Student: The target is a Roadblock/LAMTOR2 domain-containing protein from Pseudomonadota: MGSRLDEVLDDIRGRHDFTAVLVVSDDGLVLGHSGDLAQAGQGAAAFIPDLIAMSERVGKYADFGEMAMASLVFERPTRMVVARKVEATTTKQQIFLVVDTAKTFPGLGGEVKRLGQEIIQVVTMATGGAKNDE

The starting nanobody, numbered sequentially, is: QVQLQESGGGLVQAGGSLRLSCAASGTSVSTNAMGWYRQAPGKEREFVATILTSGFTLYADSVKGRFTISRDNAKNTVYLQMNSLKPEDTAVYYCAVAEQGETVITYWGQGTQVTVSS

Co-folded model of the target and the binder:
């Protein structure tokens, strides 16, 4: 499963010219990756679980509802990291699609949401829909 | 009512080729993920290949480089081109669809037998 997920992430990264793409669980486990984010060993990759956890705590504290997306924007050079909740889970845990890109555009968040649906297709088809008790 | 009808199975010599077809009705092959699975006697059904809505394709390691999944949206049909067939490819082959928004296979075909003789 992990190598098939990485194949799809490689294709997503290449199609969109993203710097890195990552799939993480809500407890910080990296389920798949493409590009430098996980291998950079530094910076945003190390803090993605913390970003997700803090964003969720804001929602709970303020009673705003569930977190859907978090993003960080950097300058000089321009770089954006988007972490988007995937609407359905591939396991019993919540997962996120994380994109690191030097290119930004107005619809990036919506595109990351659509790419999350492609991740769901991969898991569904590669596992044959899994056993009934998953 | 969604129906998936497989065809193109049969007996073939090792090293030969077959093309399976899956004609879909009641669902669209262009807007849903489509796949091929197989089940040999006494074994569990296993993943063979899928084509995602994006057009991206994935294969089981055992068939990579020999099998090709494709679709024809105008005919609402998915194909599995099987080359360099081996006796271990002998199985019933099933077409399947995961309709958009679902996390499980929503419909299965009835299957078509592929038998590869040595």
């Amino acid at each position: 499963m992990g190598s098939r997920l990485d194949e799809v992430l490689d294709d997503i990264r290449g199609r969109h010219d993203f710097t890195a793409v990552l799939v993480v669980s809500d407890d910080g486990l990296v389920l798949g990756h493409s590009g430098d984010l996980a291998q950079a060993g530094q910076g945003a990759a190390a803090f993605i679980p913390d970003l997700i956890a803090m964003s969720e705590r804001v929602g709970k504290y303020a009673d705003f509802g569930e977190m859907a997306m978090a993003s960080l924007v950097f300058e000089r050079p321009t770089r954006m990291v988007v972490a988007r909740k995937v609407e359905a889970t591939t396991t019993k845990q919540q997962i996120f699609l994380v994109v690191d890109t030097a290119k930004t555009f107005p619809g990036l968040g919506g595109e990351v949401k659509r790419l999350g649906q492609e991740i769901i297709q991969v898991v569904t088809m590669a596992t044959g829909g899994a056993k009934n008790d998953e | 009512q969604v129906q998936l009808q497989e065809s193109g199975g049969g007996l073939v010599q090792a090293g030969g080729s077959l093309r399976l077809s899956c004609a879909a009705s009641g669902t669209s092959v262009s807007t849903n993920a489509m796949g091929w699975y197989r089940q040999a006697p006494g074994k569990e059904r296993e993943f063979v290949a899928t084509i995602l809505t994006s057009g991206f394709t994935l294969y089981a390691d055992s068939v990579k480089g020999r099998f090709t999944i494709s679709r024809d949206n105008a005919k609402n049909t998915v194909y599995l081109q099987m080359n360099s067939l081996k006796p271990e490819d002998t199985a019933v082959y099933y077409c399947a669809v995961a309709e958009q928004g679902e996390t499980v296979i929503t419909y299965w075909g009835q299957g078509t037998q592929v038998t590869v003789s040595s």

Tutor: All structures here are models, so every effect on binding is a prediction rather than a measurement.

Student: The first round changes the binder's phenylalanine 56 to glycine, in CDR2, and valine 104 to leucine, in CDR3. What happens?

Tutor: Computed binding goes down sharply. Phe56 rests against the target's Glu7, Val8 and Asp11, while Val104 only grazes target Thr124. Glycine removes the ring and loosens the backbone, but the variant cannot be placed reliably, and neither mutation can be blamed alone.

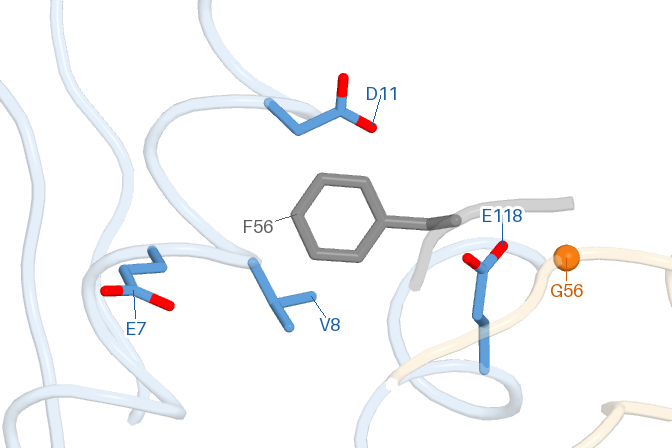
Phenylalanine 56 to glycine, with the old side chain gray, the new residue orange, and target Glu7, Val8, Asp11 and Glu118 blue. Each close-up shows one of several predicted models, with close polar atoms joined by dashes; the discussion ignores those that don't recur across predictions.

Student: What about glycine 35 to glutamate, in CDR1, with serine 54 to proline, in CDR2?

Tutor: The pair is predicted to be severely damaging. Gly35 lies just within reach of target Met125, and Ser54 hydrogen-bonds to target Glu118. No trustworthy pose emerges. Glutamate may crowd a greasy spot with charge, and proline lacks serine's hydroxyl.

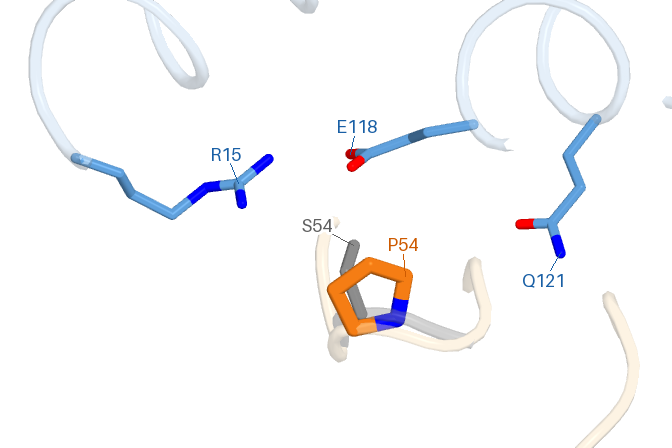
Serine 54 to proline, laid onto the earlier pose, with target Arg15, Glu118 and Gln121.

Student: And phenylalanine 56 to alanine alone?

Tutor: It is a poorer predicted binder. Alanine gives up the ring's packing and merely brushes target Asp11 and Glu118. The binder's Leu58 also loses target Glu7. A methyl group seems too small to cover this helix face.

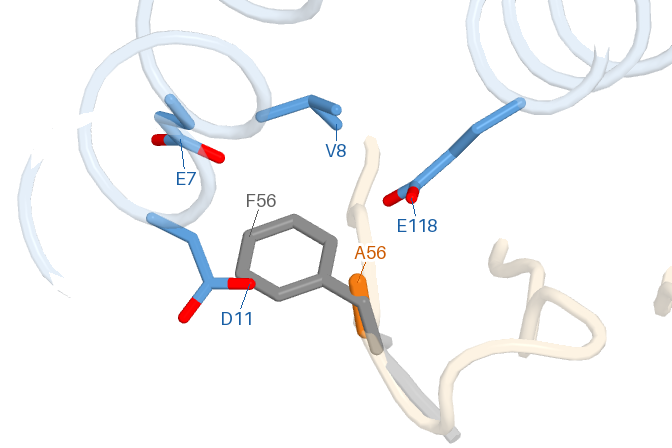
Phenylalanine 56 to alanine, with target Glu7, Val8, Asp11 and Glu118.

Student: Next is glycine 35 to asparagine, with isoleucine 105 to proline in CDR3.

Tutor: This underperforms badly in silico, and its position on the target is uncertain. In the incumbent, Ile105 leans on target Met125 and Gly128. Proline could distort that stretch of CDR3, or asparagine could crowd the space by Met125.

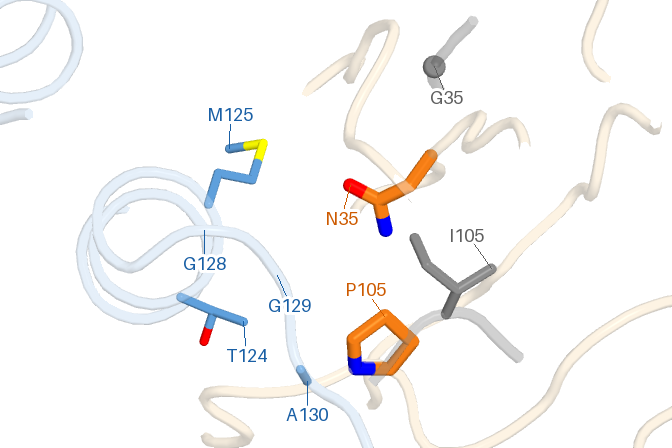
Isoleucine 105 to proline and glycine 35 to asparagine, with target Thr124, Met125, Gly128, Gly129 and Ala130.

Student: How does phenylalanine 56 to histidine fare?

Tutor: It is predicted to be tolerated, with little change, so the starting design remains the incumbent. Histidine loses target Asp11, but still covers Glu7 and Val8 and adds a hydrogen bond to Glu7. Set beside alanine, this suggests that a ring matters here, even a polar one.

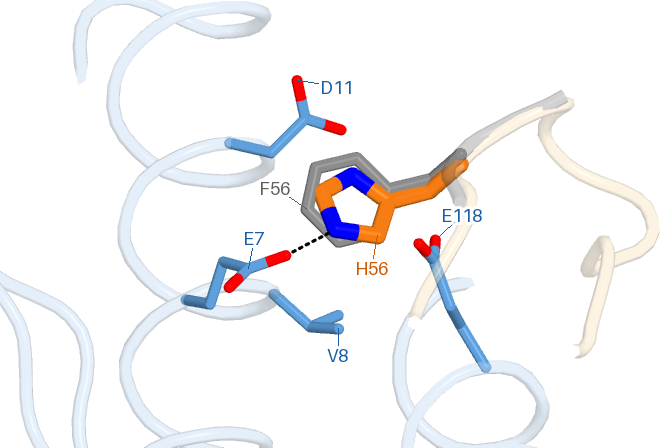
Phenylalanine 56 to histidine, with target Glu7, Val8, Asp11 and Glu118.

Student: What does alanine 98 to leucine do in CDR3?

Tutor: It is expected to enhance affinity, and becomes the incumbent. Alanine hardly reaches target Thr124 and Met125, whereas leucine nestles against both and against Gln121, probably filling spare room with nonpolar surface. The binder's Leu52 also gains target Val8, and its Thr103 gains hydrogen bonds to target Thr89 and Thr124, the latter through backbone.

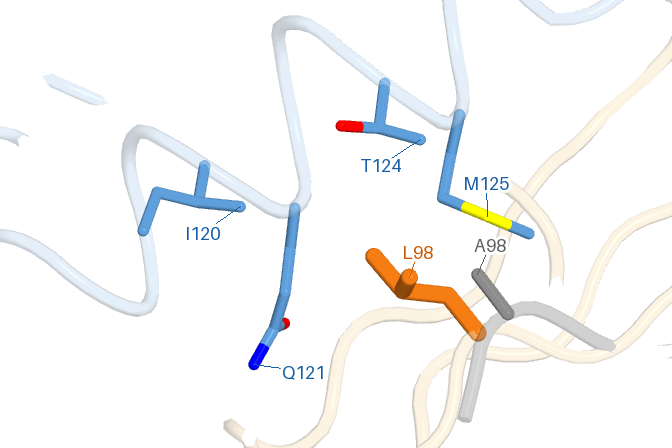
Alanine 98 to leucine, with target Ile120, Gln121, Thr124 and Met125.

Student: Staying in CDR3, what of glutamate 102 to phenylalanine with threonine 103 to tyrosine?

Tutor: Computed binding goes down. Phe102, like the glutamate, only skims target Ile120. Tyr103 hydrogen-bonds to target Glu87, lies against Glu87, Thr89 and Ile120, and keeps the backbone bond to Thr124, but loses threonine's hydrogen bonds to Thr89. Those may be worth more than the added surface, though Phe102 could also be responsible.

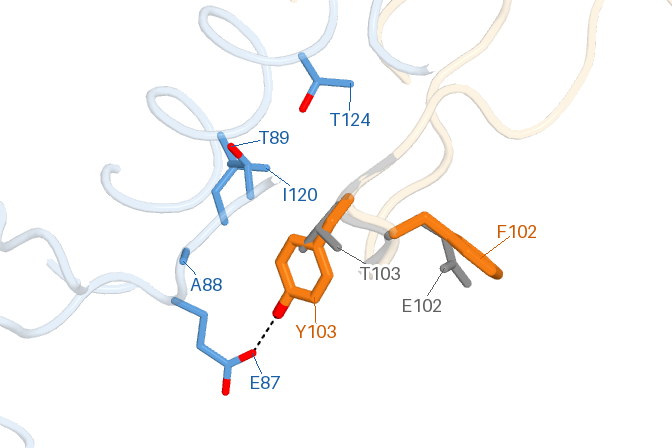
Threonine 103 to tyrosine and glutamate 102 to phenylalanine, with target Glu87, Ala88, Thr89, Ile120 and Thr124.

Student: And glutamate 102 to tryptophan by itself?

Tutor: That is a much poorer predicted binder, with no dependable pose. Glutamate's faint contact with target Ile120 doesn't explain so large a loss. Perhaps a bulky aromatic disturbs the loop's shape, which would also fit the phenylalanine variant.

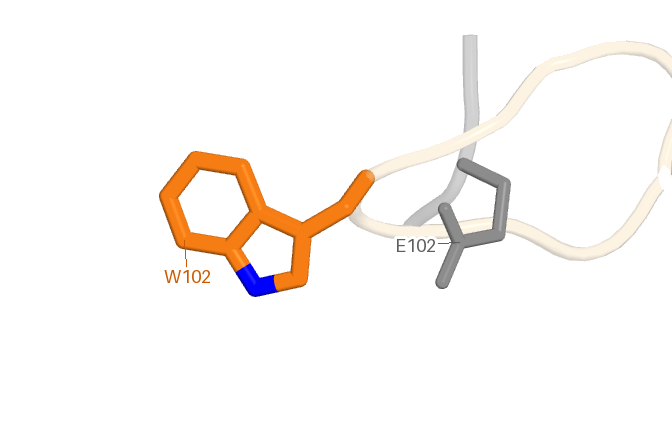
Glutamate 102 to tryptophan, laid onto the earlier pose, with no target residue close enough to draw.

Student: Back in CDR2, how about serine 54 to alanine with phenylalanine 56 to serine?

Tutor: Together they are expected to reduce affinity greatly. Ser54 now only grazes target Arg15 and Glu118, and alanine still grazes Glu118. Ser56 hydrogen-bonds to target Asp11 but gives up the ring's packing. The binder's Leu52, Thr53 and Leu58 also lose packing against target Val8, Gln121 and Glu7, respectively. This fits a ring supporting its neighbors, although Ala54 may contribute.

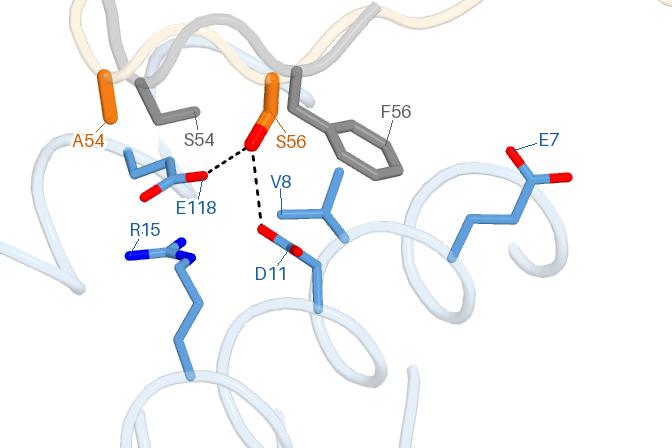
Phenylalanine 56 to serine and serine 54 to alanine, with target Glu7, Val8, Asp11, Arg15 and Glu118.

Student: What follows from leucine 58 to aspartate, also in CDR2?

Tutor: It underperforms in silico. Leucine spans target Arg4, Glu7, Val8 and Val122. Aspartate forms a salt bridge with Arg4, but abandons the valines and brings negative charge close to Glu7. Elsewhere in the binder, Leu52 shifts from Val8 to Val122, Tyr59 gains a backbone bond to Arg4, and Thr103 loses its bond to Thr124. The salt bridge apparently cannot offset lost packing and repulsion.

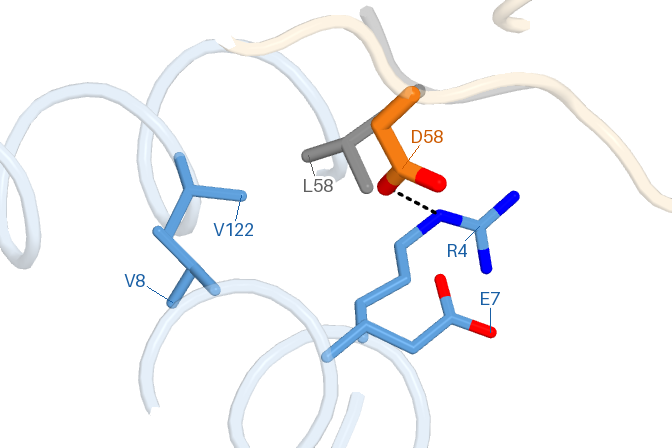
Leucine 58 to aspartate, with target Arg4, Glu7, Val8 and Val122.

Student: Now phenylalanine 56 to histidine again, with glutamine 100 to leucine in CDR3?

Tutor: The combination is predicted to be advantageous, and both mutations carry forward in the new incumbent. His56 keeps target Glu7 and Val8 but not Asp11, and the binder's Leu52 loses Val8. Gln100 has no lasting contact, whereas Leu100 settles against target Gln117, and the binder's Gly101 gains a backbone hydrogen bond to that residue. Histidine alone was neutral earlier, which points toward leucine, but leucine is never tested alone.

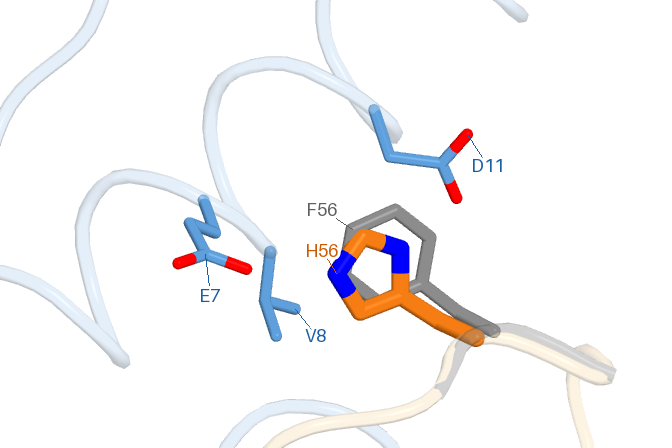
Phenylalanine 56 to histidine, with target Glu7, Val8 and Asp11.

Student: What about leucine 100 to arginine with threonine 103 to aspartate?

Tutor: Computed binding goes down steeply. Arg100 still lies against target Gln117. Asp103 keeps a hydrogen bond to target Thr89, but loses the packing there and the backbone bonds to Thr89 and Thr124. The binder's Ile105 also leaves target Met125. CDR3 seems less well seated, and either new charge could be the cause.

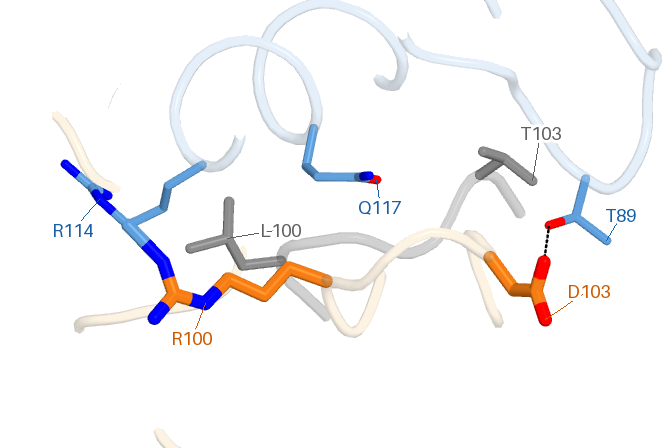
Threonine 103 to aspartate and leucine 100 to arginine, with the old binder laid onto the new pose, and target Thr89, Arg114 and Gln117.

Student: And leucine 98 to alanine with threonine 103 to isoleucine?

Tutor: This is a far poorer predicted binder. Ala98 keeps target Thr124 but loses Gln121 and Met125, undoing the earlier filling. Ile103, lacking a hydroxyl, touches target Ala88 and has none of threonine's hydrogen bonds. The binder's Gly101 loses its bond too. Gains by its Tyr37, Ser54 and His56, with target Met125, Glu118 and Asp11 respectively, evidently don't compensate.

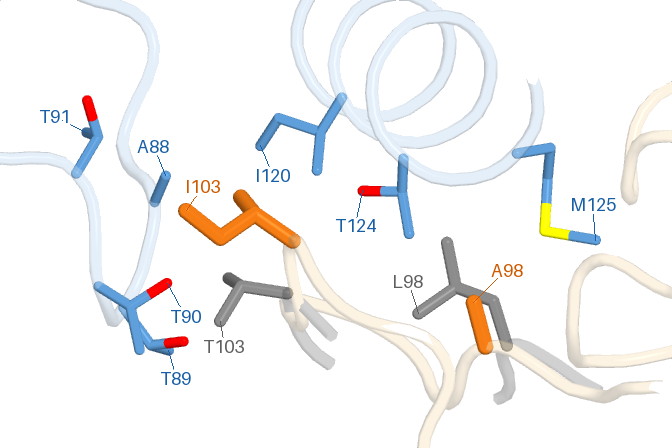
Threonine 103 to isoleucine and leucine 98 to alanine, with target Ala88, Thr89, Thr90, Thr91, Ile120, Thr124 and Met125.

Student: How does tyrosine 59 to phenylalanine, in CDR2, compare?

Tutor: It is predicted to be tolerated, about level with the incumbent, which stays. Tyrosine scarcely meets target Arg4, and phenylalanine bonds to it through the backbone, so the hydroxyl appears dispensable.

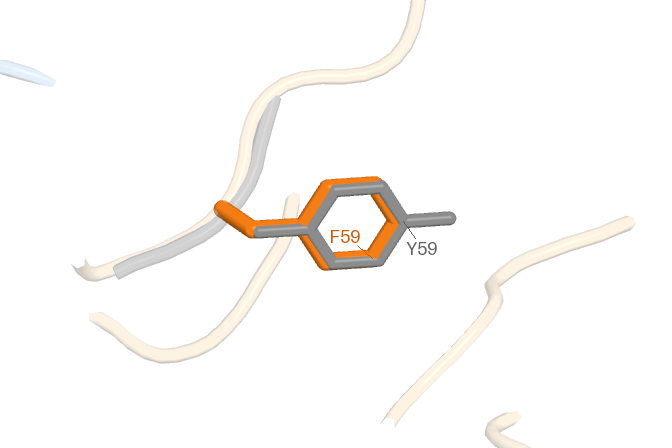
Tyrosine 59 to phenylalanine, with no target residue close enough to draw.

Student: What about tyrosine 59 to isoleucine with leucine 98 to proline?

Tutor: The pair is expected to reduce affinity heavily. Ile59 loses the faint contact with target Arg4, as the binder's Leu58 loses its packing there. Pro98 retains target Thr124 and Met125 but not Gln121, and the binder's Leu100 and Gly101 both release Gln117, despite CDR2 gaining contacts with target Glu118 and Asp11. Proline may reshape CDR3, though isoleucine's share is unknown.

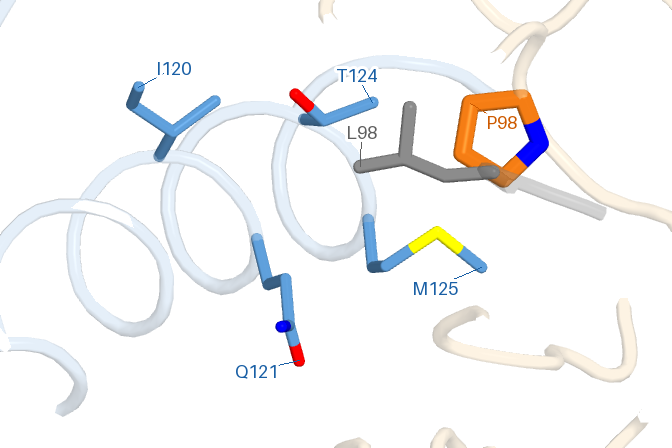
Leucine 98 to proline, with target Ile120, Gln121, Thr124 and Met125.

Student: Which design is best overall?

Tutor: The one carrying phenylalanine 56 to histidine, alanine 98 to leucine and glutamine 100 to leucine. It far outperforms the start in silico, with a confidently modeled interface: QVQLQESGGGLVQAGGSLRLSCAASGTSVSTNAMGWYRQAPGKEREFVATILTSGHTLYADSVKGRFTISRDNAKNTVYLQMNSLKPEDTAVYYCAVLELGETVITYWGQGTQVTVSS

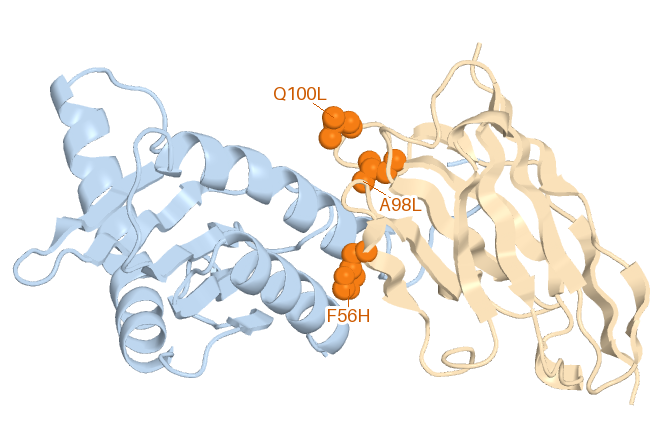
The final complex, with the target pale blue, the binder pale orange, and side chains that differ from the start as orange spheres.

Student: So what does this target want from a binder?

Tutor: The predictions favor close packing around the target's Gln121 and Met125. The binder's Ala33, Phe47, Thr50, Leu52 and Ile105 provide it, along with leucine at 98, the clearest single gain. Binder Thr53 hydrogen-bonds to Gln121, and Tyr37 to the backbone of Met125.

Over target Glu7 and Val8, they favor a ring at binder position 56 and nonpolar leucine at 58, with binder Lys64 forming a salt bridge to Glu7. In CDR3, the best design has Leu100 and Gly101 against target Gln117, and small, polar Thr103 bonded to target Thr89 and Thr124.

They disfavor small residues at binder position 56, aspartate at 58 and tryptophan at 102. Replacing Gly35 or Thr103, or putting proline at 54, 98 or 105, also looks risky, though that evidence comes only from paired mutations.